# Substitutions in an antibody Fv against a phage protein

Target, a phage protein: MFRIIFPNTWYVDHHGTPCRILRSTHNKVHYIRKGRTCIASMFRFNHDFEPVNKADADRIAEEIETAEHIKKLRAIRRK

Starting Fv, numbered sequentially along each chain: VH: QVQLQQPGAEVVKPGASVRLSCKASGYIFTLSIINWVKQRPGQGLEWIGNINLRNGKINHNEKFKSKATLTADTSSSTAYMQLSSLTSDDSAVYYCARSRERSGKFIYWGQGTTLTVSS VL: DVQMTQSPASLSVSVGETVTITCRASENINKDLAWYQQKQGKSPQLLVYAASLLEAGVPSRFSGSGSGTQYSLKINSLQSEDFGSYYCQHYKNGLSTFGSGTKLEIK

Modelled complex:
Amino acid sequence: MFRIIFPNTWYVDHHGTPCRILRSTHNKVHYIRKGRTCIASMFRFNHDFEPVNKADADRIAEEIETAEHIKKLRAIRRK
Amino acid sequence: QVQLQQPGAEVVKPGASVRLSCKASGYIFTLSIINWVKQRPGQGLEWIGNINLRNGKINHNEKFKSKATLTADTSSSTAYMQLSSLTSDDSAVYYCARSRERSGKFIYWGQGTTLTVSS
Amino acid sequence: DVQMTQSPASLSVSVGETVTITCRASENINKDLAWYQQKQGKSPQLLVYAASLLEAGVPSRFSGSGSGTQYSLKINSLQSEDFGSYYCQHYKNGLSTFGSGTKLEIK
Repeated sequence: MFRIIFPNTWYVDHHGTPCRILRSTHNKVHYIRKGRTCIASMFRFNHDFEPVNKADADRIAEEIETAEHIKKLRAIRRK
Repeated sequence: QVQLQQPGAEVVKPGASVRLSCKASGYIFTLSIINWVKQRPGQGLEWIGNINLRNGKINHNEKFKSKATLTADTSSSTAYMQLSSLTSDDSAVYYCARSRERSGKFIYWGQGTTLTVSS
Repeated sequence: DVQMTQSPASLSVSVGETVTITCRASENINKDLAWYQQKQGKSPQLLVYAASLLEAGVPSRFSGSGSGTQYSLKINSLQSEDFGSYYCQHYKNGLSTFGSGTKLEIK
């Protein structure tokens, strides 16, 4: 459970969403998730997040972005 | 998002074997641990065992060690559980559920396969 | 082998009441404990994990607490959609055991 959390490293949360670390303190981790700045307690971070390499994070982010774009196109067509 | 897909029902004869499947969708399949859970009608949940898809490690509930065989095929993102020497006691809903190496909570659940062992 | 003792087996309560369900582990499980809700005919759904962390989308009237061998799930101001079955689960050391369940019924 004791690991060094470096800025600009990549993780996935327990839902599989890629997150990029901004900074950490002794009790909190600040990160970007789906383009938004988020904060997790160190306790939640240690239980939910697993490291991934940047290539995998980028591929997952692209898949999420594509799926969201398709949803938007389908919603427009239904109007 | 990871979704777990299971066939809805299986009907088999006593003494036979059956292989239940659990197909995961999502890029992070190899970061997953697939758990199997039994629930007889009107009864509680029983953990059967799991398989770590990164390294192939298997853990069993001792009760099911001789009954259930867990495997996976990473190329198809599918986990399997084979149940052998089926009896009426094996009639139940069988769920697959996903956990992670860092913690064993079950984040995503399949819809369950209803297994009926009938002569 | 870790055993989980869940109580009560059932509760009959009214909307708006507060409910507490407990689980005792046969050994220290270091907060590797989750709570699940199961509606009839449906898969279980994660409510609480790590003893006290609320899963995304779960209403704040649910809370978990405990450490060591003693754990609780509390439901404040019970709503009609909260009726169903509840299970605790330890997940220590890559193994798992469920409690026997608590059926929560409308009085």

All structures and binding effects described here were computed, and none was measured.

## VH R98E and VL A50V

With VH R98E and VL A50V, the Fv was predicted to bind about as readily as before. VH Arg98 in CDR-H3 had only grazed target His14, and glutamate made no steady contact. In CDR-L2, VL Val50 lay against target Phe43 and His47, as alanine had. A salt bridge to target Glu50 passed from VH Arg100 to Arg102. The starting Fv remained the working design.

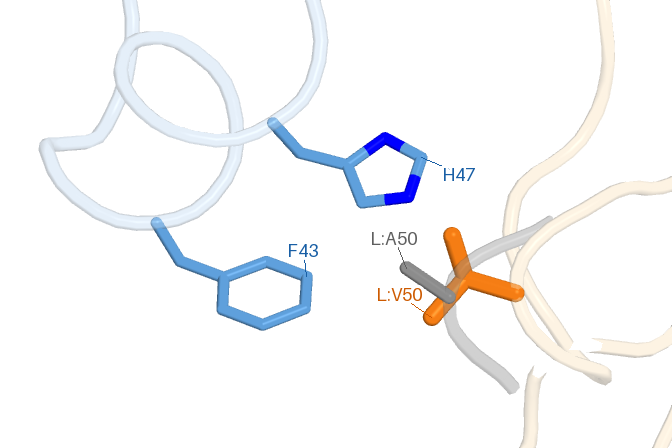
VL A50V beside target Phe43 and His47, with the old side chain gray, the new one orange and target residues blue. These views use one predicted model apiece and draw its polar contacts as dashes; the text goes by what most predictions agree on, which may be fewer bonds.

## VH R100S and K105R

The VH R100S/K105R mutant was a far weaker predicted binder than the working design. In CDR-H3, Arg100 had hydrogen-bonded to the target Asp13 backbone and formed a salt bridge with Glu50, while Lys105 had engaged target His14 and Asp48. No reliable pose emerged, and neither substitution could be blamed individually.

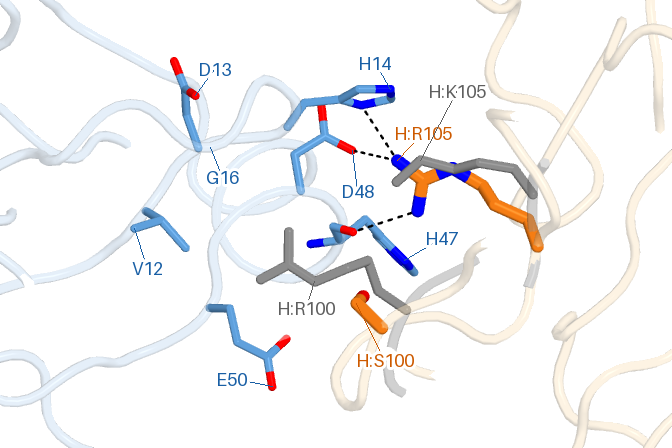
VH R100S and K105R with target Asp13, His14, Asp48 and Glu50.

## VH R100V and VL Y49R

The Fv bearing VH R100V and VL Y49R was expected to bind about as well as the working design. The pose shifted, and VH Val100 only brushed the target. Framework residue VL Arg49 replaced tyrosine's hydrogen bond to target Asp48 with a salt bridge, but approached the like-charged Arg44. VH Leu31 gained contact with target Ile60, while VH Lys105 lost His14. Gains and losses may have cancelled, and the pair was not kept.

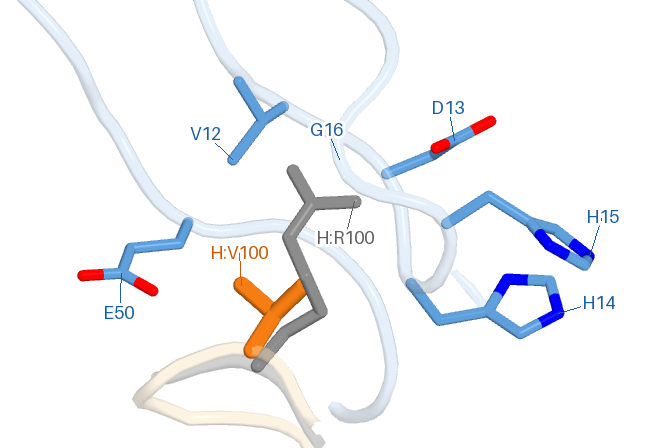
VH R100V near target His14 and Glu50, with the old binder superimposed on the new pose.

## VH L31R

The prediction for VH L31R was essentially unchanged binding. Leu31 in CDR-H1 had sat loosely near target Val12, Glu50 and Val52. Arginine added a salt bridge to Glu50 and a hydrogen bond to the Pro51 backbone, perhaps offset by the cost of stripping water from charged groups. Leucine was retained.

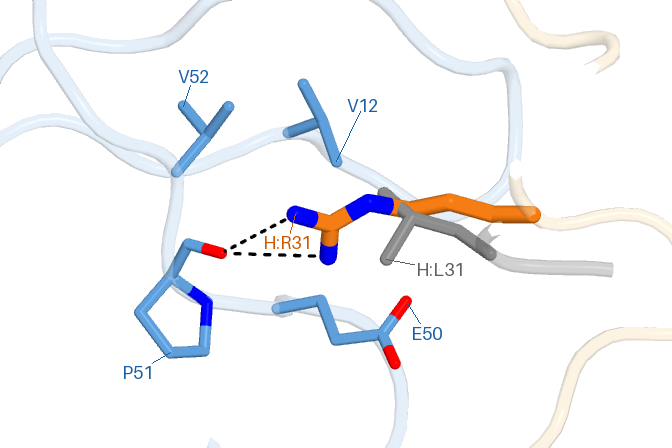
VH L31R with target Val12, Glu50, Pro51 and Val52.

## VH R100K and Y108Q

Under VH R100K and Y108Q, predicted binding was worse. Lysine preserved the charge that had paired with target Glu50, but glutamine removed the CDR-H3 ring that had rested on target His15. The mutant could not be placed with confidence, and the two effects were inseparable.

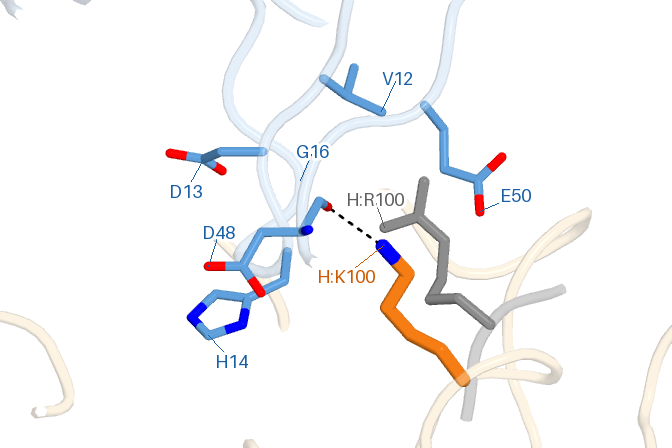
VH R100K with target Asp13, His14 and Glu50.

## VL L53Q

Computed binding after VL L53Q was worse than that of the working design. Leu53 in CDR-L2 had lain against Phe43 and Arg44 on a target helix. The mutant's pose was uncertain, but a polar amide was probably a poor substitute for leucine beside the phenyl ring.

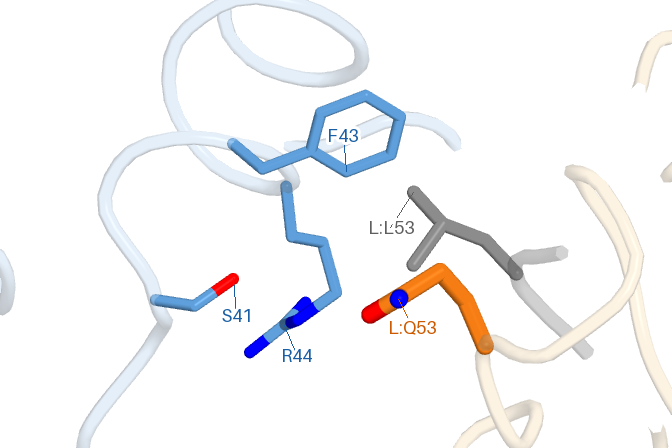
VL L53Q with target Ser41, Phe43 and Arg44.

## VH R100M

With VH R100M, the Fv was predicted to bind much as before. Methionine gave up arginine's salt bridge and hydrogen bond but fitted against target Asp13, His14 and Glu50. VH Tyr108 gained a hydrogen bond to target His15, and VH Tyr27 reached Ile64. Positive charge therefore appeared dispensable at position 100, although methionine was not adopted.

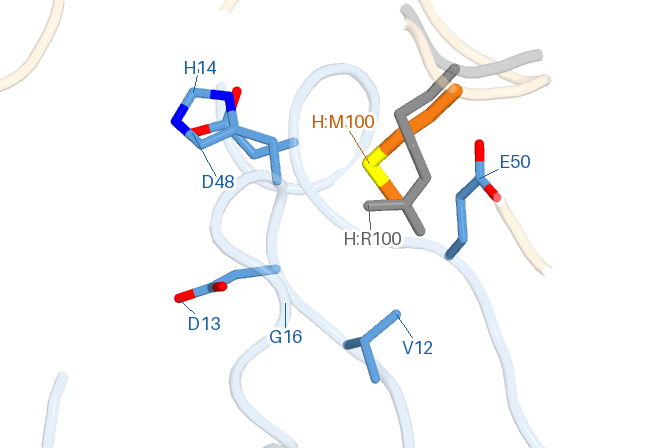
VH R100M with target Asp13, His14 and Glu50.

## VH R102L and Y108I

Set against the working design, the VH R102L/Y108I mutant was a weaker predicted binder. Leucine relieved the like-charge pairing of CDR-H3 Arg102 with target Arg3, but could not reproduce its side-chain hydrogen bond to the Phe49 backbone. Isoleucine removed the ring beside target His15. Without a dependable pose, either could have been responsible.

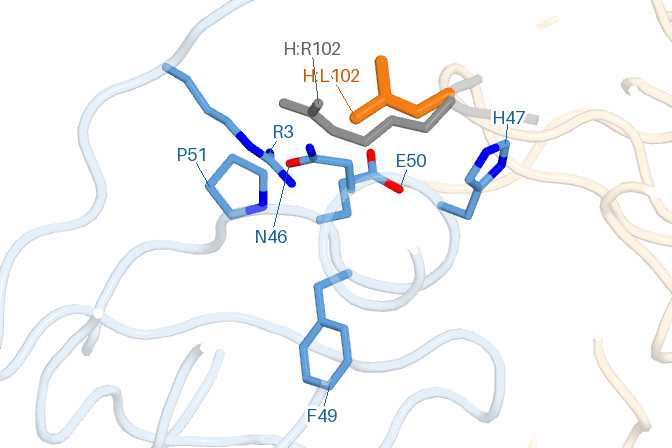
VH R102L with target Arg3, Phe49 and Glu50.

## VH Y108H and VL E55D

The Fv bearing VH Y108H and VL E55D was expected to bind less well than the working design. VL Glu55 in CDR-L2 had hydrogen-bonded to His14 and His15 in a target loop. Aspartate may have been too short to reach them, but the pose was unresolved and the ring next to His15 had also changed.

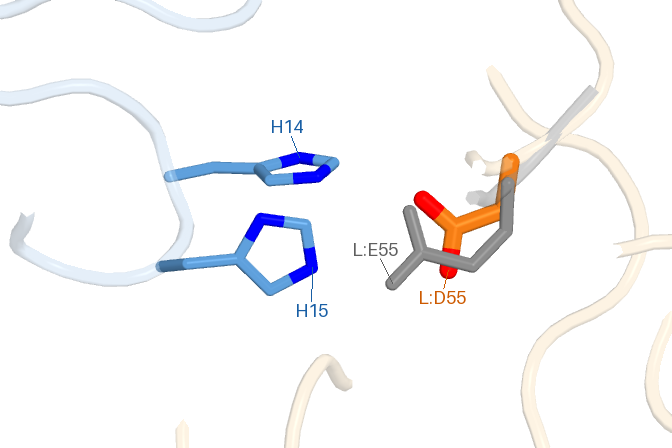
VL E55D with target His14 and His15, the mutant superimposed on the earlier design's pose.

## VL E55S

The prediction for VL E55S was sharply reduced binding. Serine lacked both the charge and the reach with which glutamate had engaged target His14 and His15. No credible pose was found, but this single substitution suggested that the carboxylate was an anchor.

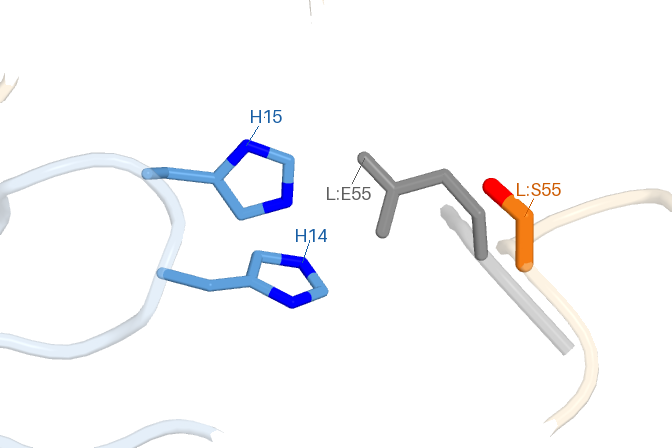
VL E55S with target His14 and His15.

## VH Y108H and VL L53F

Under VH Y108H and VL L53F, predicted binding was far worse. Phenylalanine may have been too bulky for leucine's place against target Phe43 and Arg44, while histidine offered target His15 a smaller ring. The pose was too uncertain to test either explanation.

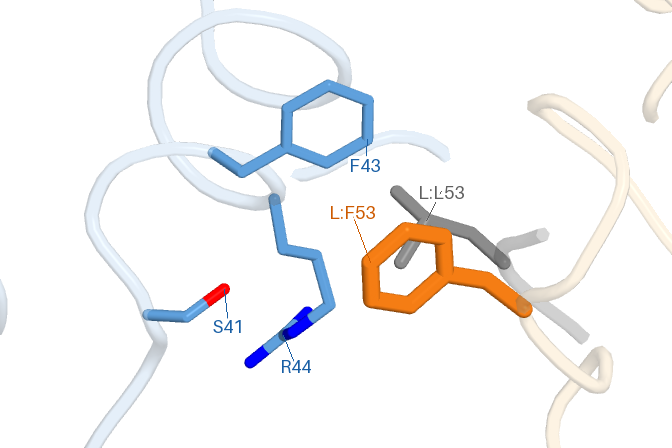
VL L53F with target Ser41, Phe43 and Arg44.

## VH I28V

Computed binding after VH I28V was on par with that of the working design. Ile28 in CDR-H1 had made only marginal contact with target Ile60, so the shorter valine, which had no steady partner, probably sacrificed little. VH Arg102 gained a salt bridge to target Glu50. Valine was not carried forward.

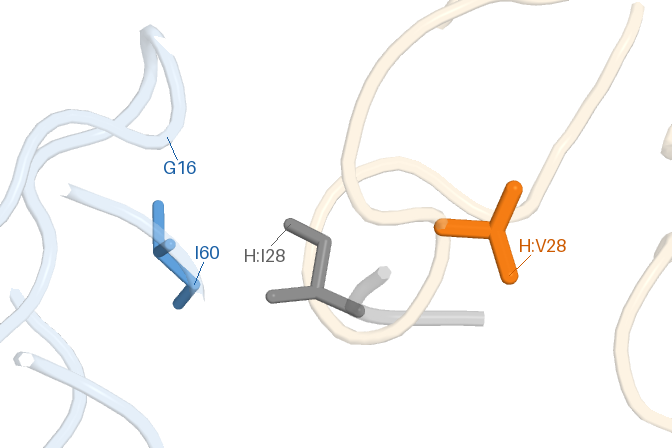
VH I28V with target Gly16 and Ile60.

## VH Y108L

With VH Y108L, the Fv was predicted to bind less readily. Leucine was hydrophobic but lacked the flat ring that had met target His15, as well as tyrosine's hydroxyl. Although no trustworthy pose emerged, hydrophobicity alone seemed insufficient here.

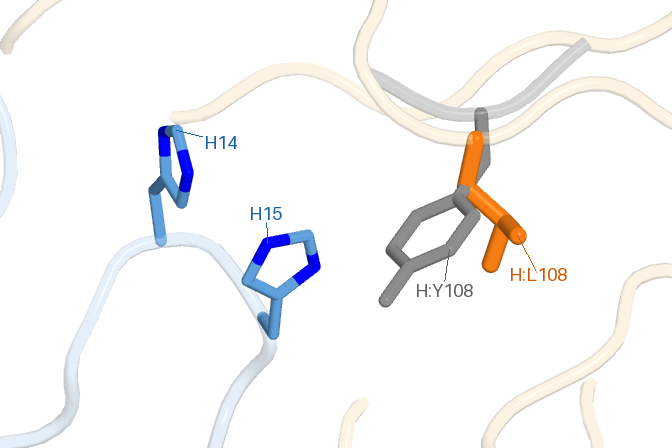
VH Y108L with target His14 and His15.

## VH I28L and R100Q

The VH I28L/R100Q mutant was a stronger predicted binder than the working design. Leu28 settled against target Gly16, whose lack of a side chain allowed close approach. Gln100 traded arginine's bonds to target Asp13 and Glu50 for a hydrogen bond to the Asp48 backbone, and nestled against His14 and Glu50. VH Arg98 and Tyr108 gained hydrogen bonds to the backbone of target His14 and His15, respectively. Neither substitution was tested alone, and both entered the working design.

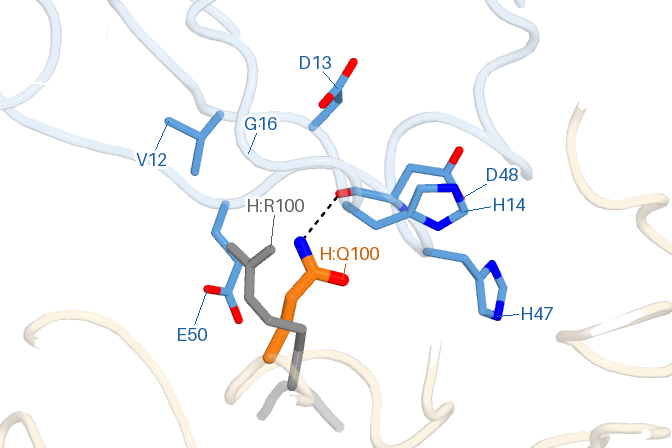
VH R100Q with target Asp13, His14, Asp48 and Glu50.

## VH E101L

The Fv bearing VH E101L was expected to bind better than the new working design. This CDR-H3 position kept its backbone hydrogen bond to target Glu50, while VH Arg102 lost its bond to the target Phe49 backbone. The contacts did not explain the gain, though removing a negative charge near Glu50 may have helped. Leu101 joined the working design.

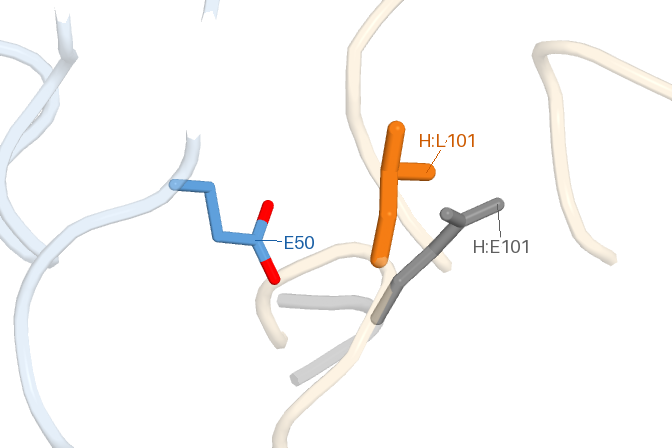
VH E101L with target Glu50.

## VH Y108H

The prediction for VH Y108H alone was reduced binding. Histidine still touched target His15 but lost tyrosine's hydrogen bond to its backbone. Farther away, VH Tyr27 lost target Asp56 and VL Ala50 lost target Phe43, suggesting that tyrosine helped seat the wider interface. Tyr108 was retained.

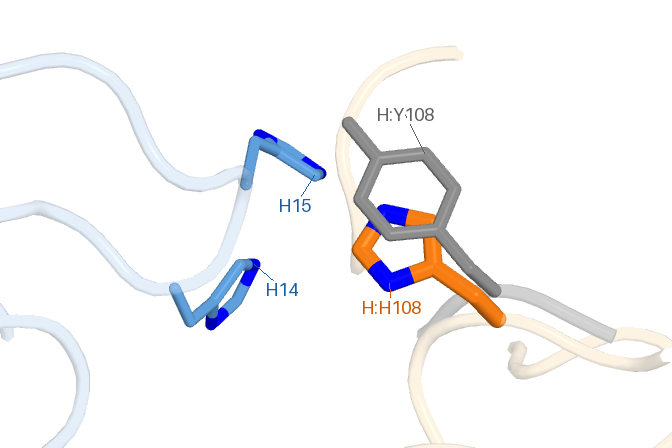
VH Y108H with target His14 and His15.

## VH R98I and Y108R

Under VH R98I and Y108R, predicted binding was far worse. Neither new residue held a steady contact, so the hydrogen bonds to the target His14 and His15 backbone disappeared, along with the ring contact. VH Tyr27 also parted from target Asp56 and Arg59. Each substitution's share of the loss was unknown.

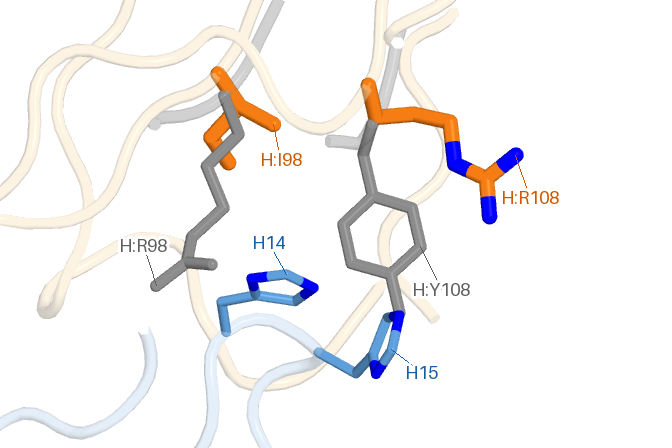
VH Y108R and R98I with target His14 and His15.

## VH L28D

Computed binding after VH L28D was worse than that of the working design. Aspartate left target Gly16, formed a salt bridge with Arg59 and touched Ile60. Meanwhile, neighbouring VH Tyr27 lost target Asp56 and Arg59, so the new ion pair apparently displaced more useful contacts. Leu28 was retained.

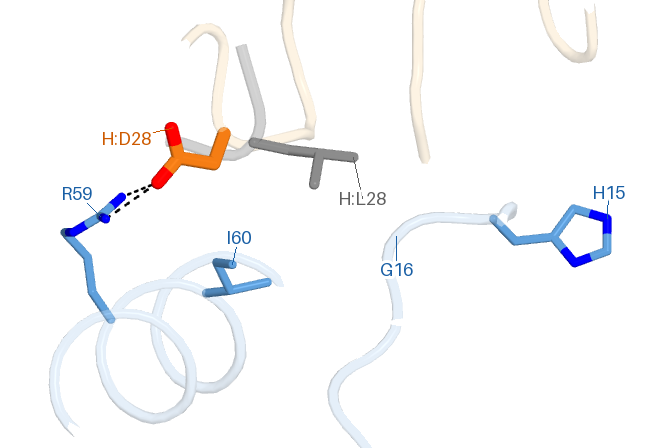
VH L28D with target His15, Gly16, Arg59 and Ile60.

## What the predictions favored

The best design carried VH I28L, R100Q and E101L. It was predicted to bind far better than the starting Fv, with moderate confidence in the modelled interface.

Final Fv: VH: QVQLQQPGAEVVKPGASVRLSCKASGYLFTLSIINWVKQRPGQGLEWIGNINLRNGKINHNEKFKSKATLTADTSSSTAYMQLSSLTSDDSAVYYCARSQLRSGKFIYWGQGTTLTVSS VL: DVQMTQSPASLSVSVGETVTITCRASENINKDLAWYQQKQGKSPQLLVYAASLLEAGVPSRFSGSGSGTQYSLKINSLQSEDFGSYYCQHYKNGLSTFGSGTKLEIK

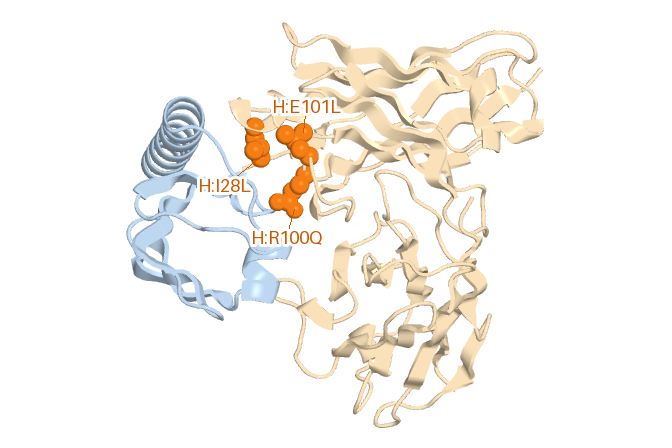
The final complex, with the target pale blue, the Fv pale orange and side chains differing from the start as orange spheres.

The interface centred on target His14 and His15. There, the predictions favored glutamate at VL 55 and tyrosine at VH 108, supported by VH Arg98, Lys105 and Ile107 and VL Tyr49. The target helix bearing Phe43, Arg44 and His47 suited leucine at VL 53 and a small nonpolar residue at VL 50.

Near target Glu50, the best design placed uncharged glutamine and leucine at VH 100 and 101, and kept Arg102. In CDR-H1, VH Leu28 covered target Gly16, while Tyr27 engaged the helix bearing Asp56, Arg59 and Ile60.

The predictions argued against shortening VL Glu55, making VL Leu53 polar, placing an acid at VH 28 or replacing VH Tyr108, which fared worse in every mutant that changed it. New salt bridges did not reliably improve predicted binding, so close fit and hydrogen bonding around the two target histidines appeared the better guide.